The binder covers a surface rich in aromatic side chains, where strands, loops and a helix of the target meet, with charged residues along the rim. The target is a DELTA-stichotoxin-Hcr4a-like protein from Osmerus, and the binder is a helical miniprotein of 63 residues.

Target sequence: MSNLVKAVPVSISSRSVTIQITNQTENYTLINPNVWQYSGCAHIDPTSHIKPMESKVCSFIKTMGAAAGCVGVLTYETKRLQGKGCEEILAIMFSVPFDYNLYSNWFAVGIYGHGRACNRSLFKDMYYNKENRFTRSKADSEIMYDGNVLNVKAKMPDVLNTILTLELCEEPSLISTYTSLE

Starting binder: DEDEAFALNDEEKQIFQLLMEHYQVHKGLSEEQALQLLASMSNRERREMLDRLMDEDEDGFFN

Folding the sequences together gives this model.
Amino acid sequence: MSNLVKAVPVSISSRSVTIQITNQTENYTLINPNVWQYSGCAHIDPTSHIKPMESKVCSFIKTMGAAAGCVGVLTYETKRLQGKGCEEILAIMFSVPFDYNLYSNWFAVGIYGHGRACNRSLFKDMYYNKENRFTRSKADSEIMYDGNVLNVKAKMPDVLNTILTLELCEEPSLISTYTSLE
Amino acid sequence: DEDEAFALNDEEKQIFQLLMEHYQVHKGLSEEQALQLLASMSNRERREMLDRLMDEDEDGFFN
Repeated sequence: MSNLVKAVPVSISSRSVTIQITNQTENYTLINPNVWQYSGCAHIDPTSHIKPMESKVCSFIKTMGAAAGCVGVLTYETKRLQGKGCEEILAIMFSVPFDYNLYSNWFAVGIYGHGRACNRSLFKDMYYNKENRFTRSKADSEIMYDGNVLNVKAKMPDVLNTILTLELCEEPSLISTYTSLE
Repeated sequence: DEDEAFALNDEEKQIFQLLMEHYQVHKGLSEEQALQLLASMSNRERREMLDRLMDEDEDGFFN
């Protein structure tokens, strides 16, 4: 049973993203977080590990003293508890723009192959390239990326100090097939 | 000069937003100046500009 930590928005910045990651898997630990930001910086660093059935939060804020947004990517490696080999990469893109009245918040979630670096290239891919290893959406929506063995569900309100909530789950092939018959 | 339309799809708006921030914060343009500059570009040109800025920023070069 996971203990859901109730995330709260960061109040010290005029633009921020709190990311609540719930690992709803039995067989995977999230490890080795990395962050790259186009704009802003970390406020609460991602925790080094998110074990099965744990929920953890991190947060990012805009650059203080500038008319700037809070925009970037966060990754975790998904390490299977039993075994070795290829570890996939959970990737999260977040965007809270500096001019909220003209633009909306955007976000994306996806699963990349082993070795995908958390850098400018990943941000470009998730921010404006054609969706391939991720699903991207305007805020005030729920999105899902359905990988081979893991799936990711996420939502993000369209507010300046927002909370992106994400759930990582294992793909039960029978249930996944049944759900896809809609 | 009024035949330019800002009928941007969501991707184009997102690219526009990053460039607006770049020119206002890093190049010191006013909102009006940045908007006027970006409105003079096609959607393709803005995407190419953002690609170039992302690549040049890794090398430490801005023009």

All structures and binding effects here are computed, not measured. Each round makes replacements in the binder and compares the variant with the running best, at first the starting design.

## Round 1

Problem: Binder V25, in helix 1, grazes target A67, while F61, in helix 3, has no lasting contact. What do V25S and F61N do?

Solution: Predicted affinity is much higher, and this becomes the running best. S25 brushes target A67 and A68, and N61 stays out of contact. Elsewhere, binder D10 gains a salt bridge to target K138, and binder E21 a hydrogen bond to the target's F98 backbone. These may help, but neither replacement can be credited alone.

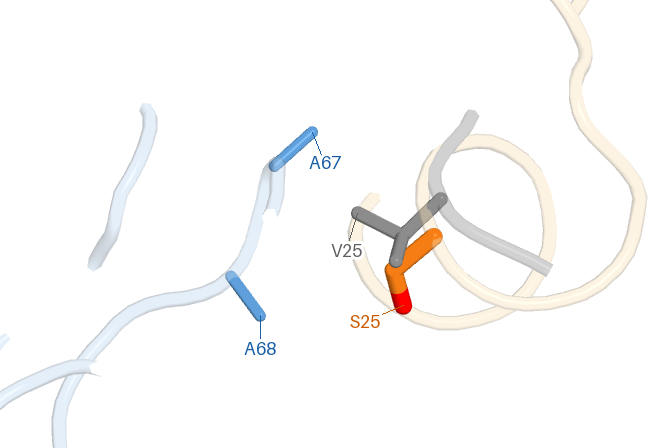
V25S beside target A67 and A68, with the old side chain gray, the new one orange and target residues blue. The close-ups each come from a single predicted structure, whose polar contacts are dashed; the text goes by what most predictions agree on, which may be fewer bonds.

## Round 2

Problem: Binder D10 rests on target W106 and pairs with K138. Binder D51, in helix 3, pairs with target K124 and hydrogen-bonds to Y128. How do D10L and D51F fare?

Solution: The variant is a far poorer predicted binder, with no reliable placement on the target. Both acids become hydrophobic, probably leaving two target lysines without partners.

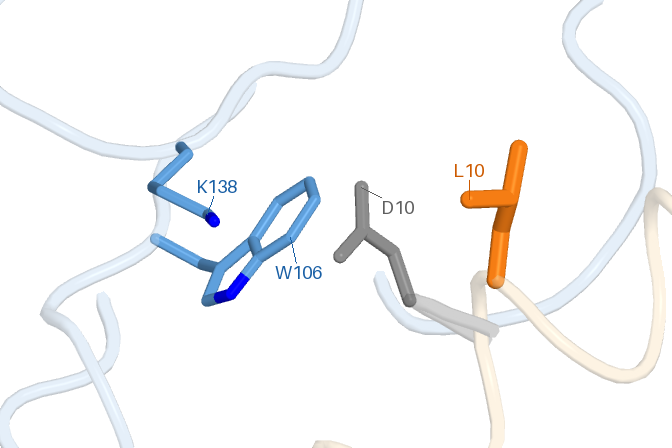
D10L, laid onto the earlier pose, with target W106 and K138.

## Round 3

Problem: Binder R47 and L50, in helix 3, lie against target Y128, which binder E11 touches lightly. What follows from E11L, R47N and L50Y?

Solution: Predicted binding is much weaker, and the pose is uncertain. A shorter residue at 47 and a bulkier one at 50 may spoil the fit around Y128.

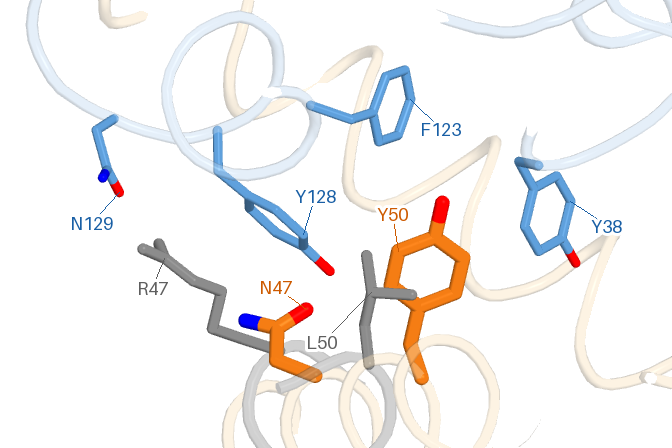
L50Y and R47N near target Y38, F123, Y128 and N129.

## Round 4

Problem: Binder M54 nestles among target Y38, R120, F123 and K124, and binder L50 meets Y128. What happens with L50Y and M54D?

Solution: This pair badly underperforms in silico and yields no dependable pose. Burying aspartate against aromatic rings is likely costly, though Y50 may share the blame.

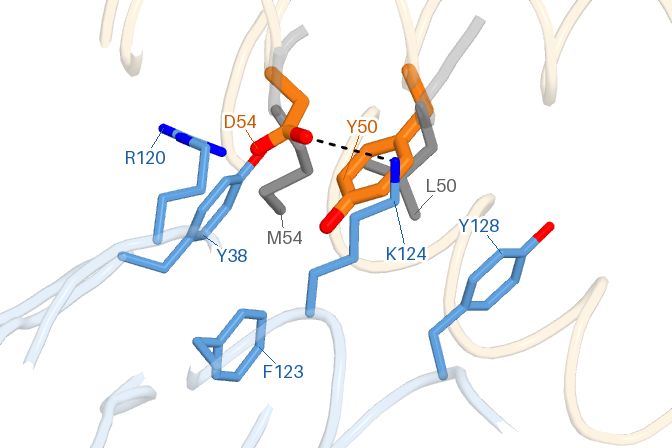
M54D and L50Y with target Y38, R120, F123, K124 and Y128.

## Round 5

Problem: Binder I15 contacts target Y128, and binder D51 holds K124 and Y128. Binder E21 hydrogen-bonds to target S39 and the backbones of G69 and F98. What do I15L, E21L and D51E bring?

Solution: Predicted affinity is far lower, with no trustworthy structure. Leucine cannot make E21's side-chain hydrogen bonds, a plausible cause, though the two conservative replacements also alter shape.

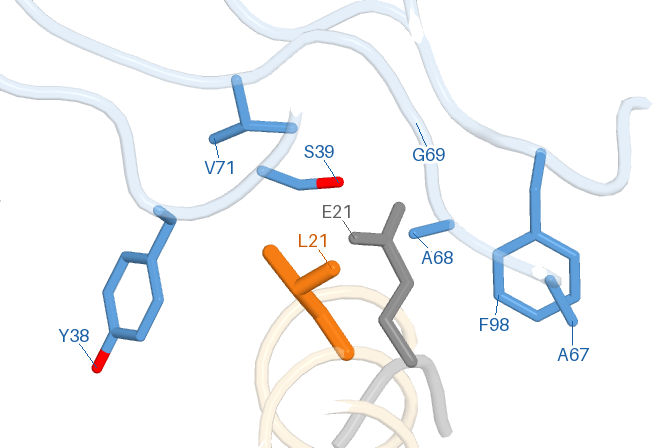
E21L among target S39, A68, G69 and F98.

## Round 6

Problem: Binder L18 sits against target Y38, F123 and Y127, a helical turn from E21 and its hydrogen bonds. How does the design respond to L18N and E21G?

Solution: It is a much poorer predicted binder, and its position is unresolved. Asparagine presumably suits the aromatic patch poorly, while glycine removes a side chain and may loosen helix 1.

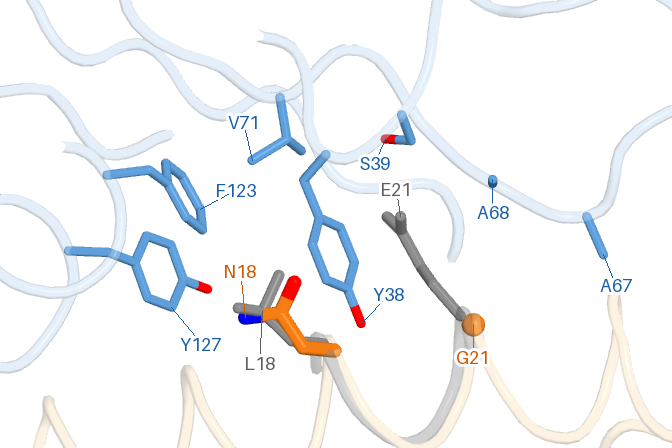
E21G and L18N, laid onto the earlier pose, with target Y38, S39, F123 and Y127.

## Round 7

Problem: Binder M54 contacts target Y38, R120, F123 and K124, while the terminal N63 has no regular partner. What about M54L and N63S?

Solution: The variant outperforms the running best in silico and takes its place. L54 keeps target Y38, F123 and K124, trading R120 for Y128. Binder L18 reaches target V71, though E21 loses its bond to target F98. S63 remains free, so a snugger hydrophobic fit at 54 is the likelier explanation.

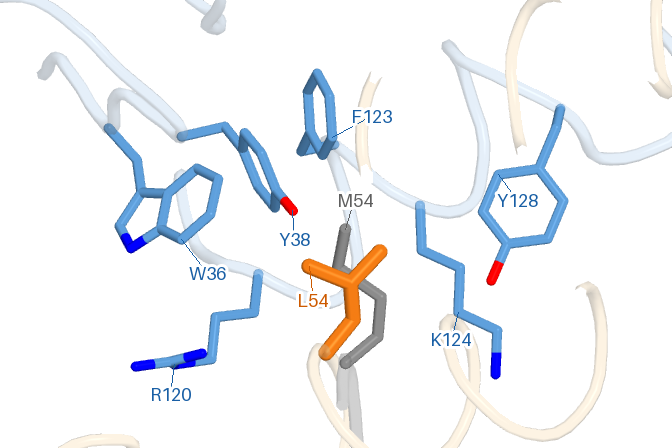
M54L amid target Y38, R120, F123, K124 and Y128.

## Round 8

Problem: Binder Q17 hydrogen-bonds to target S95 and lies against P97 and Y103. Binder D51 still engages target K124 and Y128. Where do Q17W and D51I lead?

Solution: Predicted binding is far weaker, without a credible pose. Tryptophan may crowd the target's loop, and isoleucine cannot form a salt bridge.

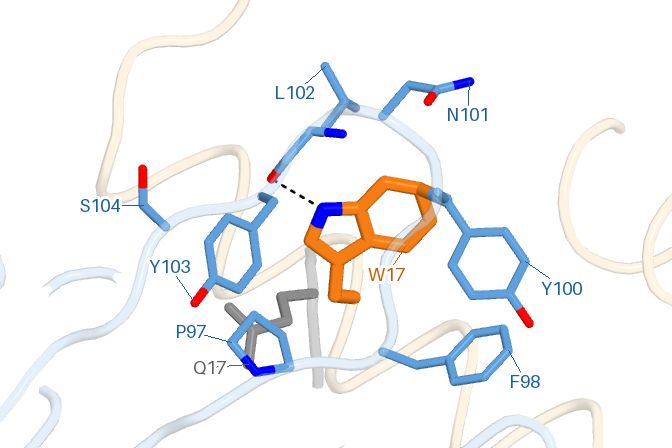
Q17W beside target P97, F98 and Y103.

## Round 9

Problem: Binder K13 leans on target Y103, E21 bonds to target S39 and G69, and the backbone of binder E56 bonds to target R120. What is the effect of K13Q, E21D and E56L?

Solution: Predicted affinity is much lower, and the complex is uncertain. Aspartate keeps E21's charge but may be too short to reach its partners. The other replacements could also contribute.

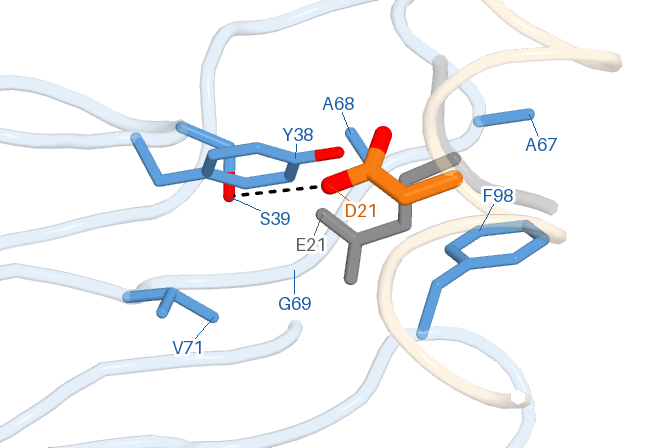
E21D near target S39, A68, G69 and F98.

## Round 10

Problem: Binder R47 lies on target Y128 and hydrogen-bonds to N129. Binder L54 fits among target Y38, F123, K124 and Y128. How do R47L and L54N compare?

Solution: They underperform by a wide margin in silico, with no convincing placement. As in round 4, a polar residue at 54 probably suits this pocket poorly, and L47 cannot supply arginine's hydrogen bond.

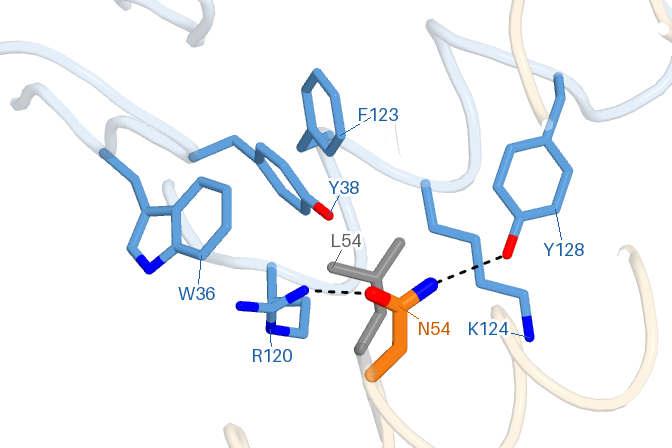
L54N with target Y38, F123, K124 and Y128.

## Round 11

Problem: Binder E2 and F6, in the opening loop, make no persistent contact. Binder Q14 rests on target W106 and Y127, hydrogen-bonding to the latter. What comes of E2I, F6Y and Q14K?

Solution: Predicted binding is about the same, so the running best stands. Y6 meets target L102, and I2 skims it. K14 preserves glutamine's contacts but brings positive charge near target R136, so small gains and costs may cancel.

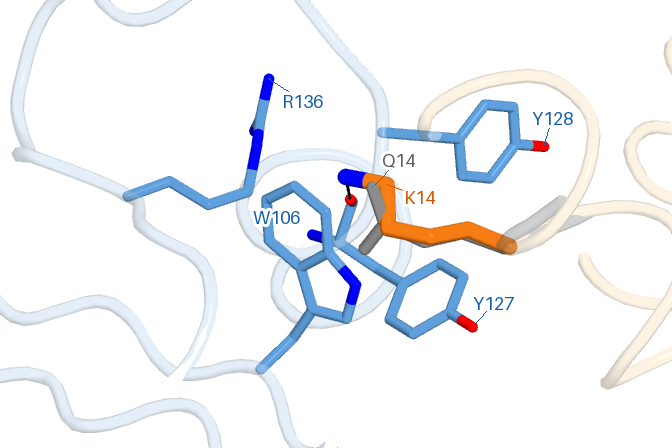
Q14K beside target W106, Y127 and R136.

## Round 12

Problem: Binder F6 is out of contact, M20 grazes target Y103, and binder Q24 lies against target A67. What do F6Y, M20Q and Q24M change?

Solution: This is a better predicted binder, and all three carry forward. Q20 both hydrogen-bonds to and rests against target Y103, M24 keeps A67, and Y6 has no stable partner. Binder E21 regains its bond to target F98. Closer contact with this target loop plausibly explains the shared gain.

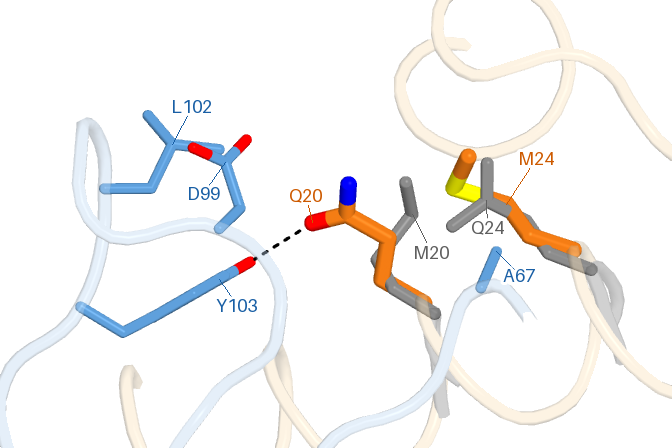
M20Q and Q24M with target A67, D99, L102 and Y103.

## Round 13

Problem: Binder I15 and R47 both touch target Y128, with R47 also bonding to N129. Binder Q20 bonds to target Y103. What results from I15Y, Q20M and R47E?

Solution: Predicted binding is much weaker. Y15 and E47 still touch target Y128, but the N129 bond disappears, M20 only brushes Y103, and binder D51 loses its hydrogen bond to Y128. These losses seem to outweigh gains elsewhere, including a bond from binder S25 to the target's A67 backbone.

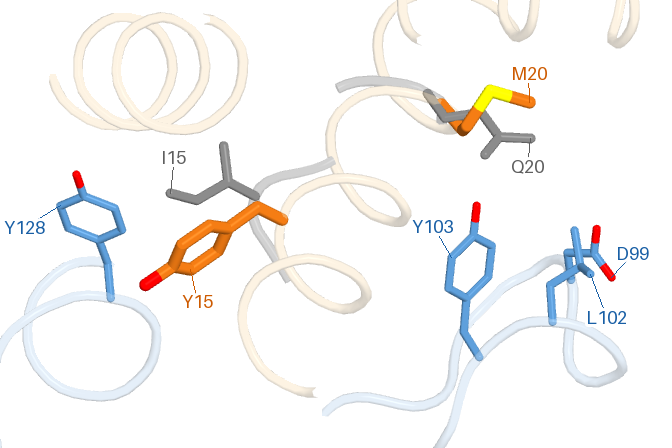
I15Y and Q20M near target Y103 and Y128.

## Round 14

Problem: Binder E31, in helix 2, sits near the similarly charged target D99. Binder L50 meets target Y128, and binder D55 pairs with target K124. How do E31K, L50Y and D55E perform?

Solution: The variant falls far behind, underperforming in silico with an unreliable pose. Lysine should relieve the repulsion, so suspicion falls on the others. L50Y recurs from rounds 3 and 4, suggesting crowding, though it is never tested alone.

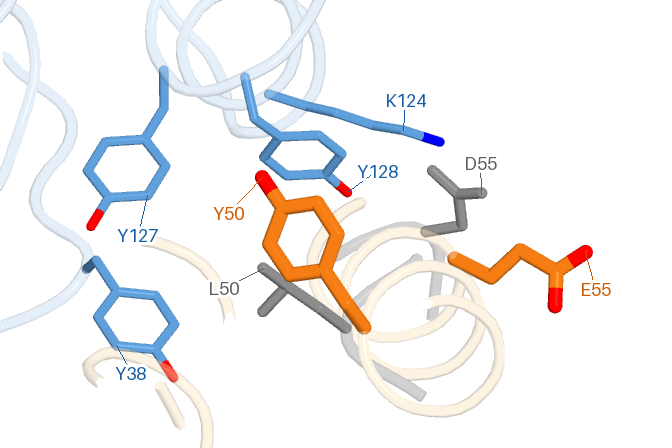
L50Y and D55E, laid onto the earlier pose, with target Y38, K124, Y127 and Y128.

## Round 15

Problem: Binder L18 contacts target Y38, F123 and Y127, E21 bonds to the target's G69 and F98 backbones, and binder D51 holds target K124 and Y128. What happens with L18Q, E21F and D51V?

Solution: Predicted affinity is far lower, and no pose is dependable. A hydrophobic anchor turns polar while two polar anchors turn hydrophobic, probably mismatching their surroundings.

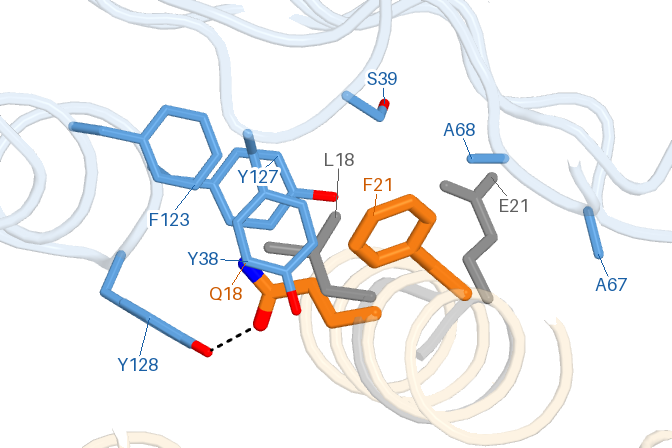
E21F and L18Q among target Y38, S39, A68, F123 and Y127.

## Round 16

Problem: Binder E21 bonds to the target's G69 and F98 backbones, L50 touches target Y128, and binder D57 grazes target R120. What do E21F, L50F and D57E produce?

Solution: The result is a much poorer predicted binder. F21 contacts target Y38, S39, A68 and F98, F50 adds Y127, and E57 pairs with R120. Yet E21's hydrogen bonds vanish, as do bonds from binder Q17 to target S95 and from binder Q14 to the target's Y127 backbone. Added packing apparently does not compensate.

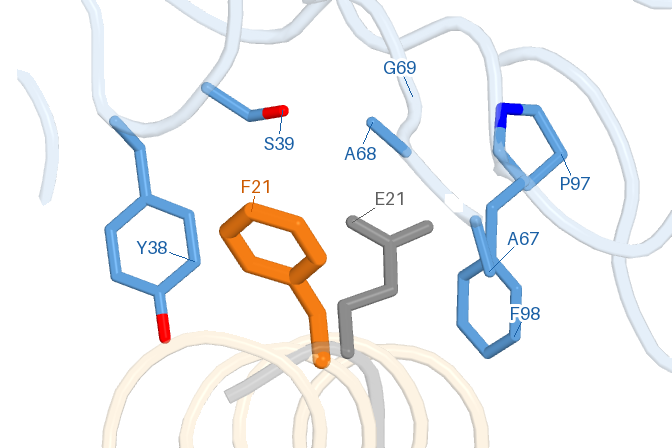
E21F against target Y38, S39, A68, G69 and F98.

## Round 17

Problem: Binder Q14 lies on target W106 and Y127, F16 skims target Y103, and binder E31 remains near target D99. What follows from Q14L, F16A and E31R?

Solution: Predicted affinity is higher, and all three are kept. L14 stays on both target rings, though one hydrogen bond to Y127 is lost, and the small A16 settles against Y103. R31 forms a salt bridge with target D99, to which binder Q20 now also bonds. Turning repulsion into attraction likely helps, but its share is not isolated.

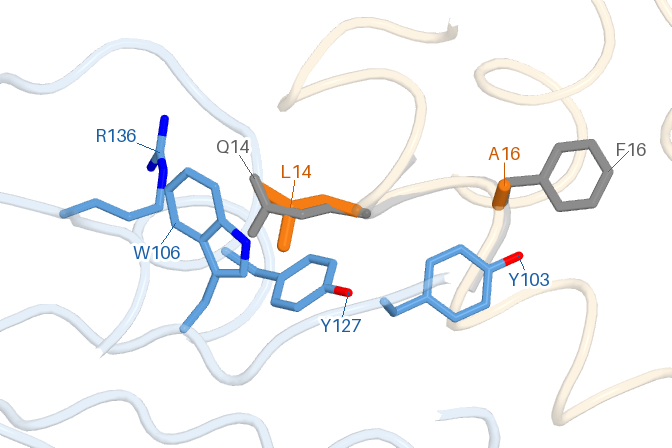
Q14L and F16A with target Y103, W106, Y127 and R136.

## What this target wants

The round 17 design is the best overall, a far better predicted binder than the start, with a confidently modelled interface. It carries F6Y, Q14L, F16A, M20Q, Q24M, V25S, E31R, M54L, F61N and N63S.

Final binder: DEDEAYALNDEEKLIAQLLQEHYMSHKGLSREQALQLLASMSNRERREMLDRLLDEDEDGNFS

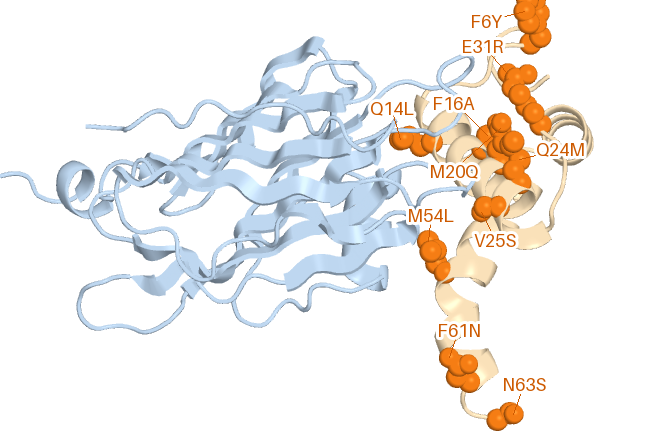
The final complex, with the target pale blue, the binder pale orange and side chains that differ from the start as orange spheres.

The predictions favor medium-sized hydrophobic side chains at binder positions 14, 15, 18, 50 and 54, against the target's Y38, W106, F123, Y127 and Y128. Along the target's loops, they favor glutamate at 21 for the G69 and F98 backbones, glutamine at 17 and 20 near Y103, and small residues at 16 and 25.

At the rim, the favored design matches charges: binder D10 with target K138, binder R31 with target D99, binder D51 and D55 with target K124, and binder E58 with target R120. Binder R47 adds a hydrogen bond to target N129.

The predictions argue against polar residues at binder positions 18 and 54, aromatic rings at 50, and any tested replacement of E21, R47 or D51. Because replacements always come in groups, these preferences are inferences from recurring patterns.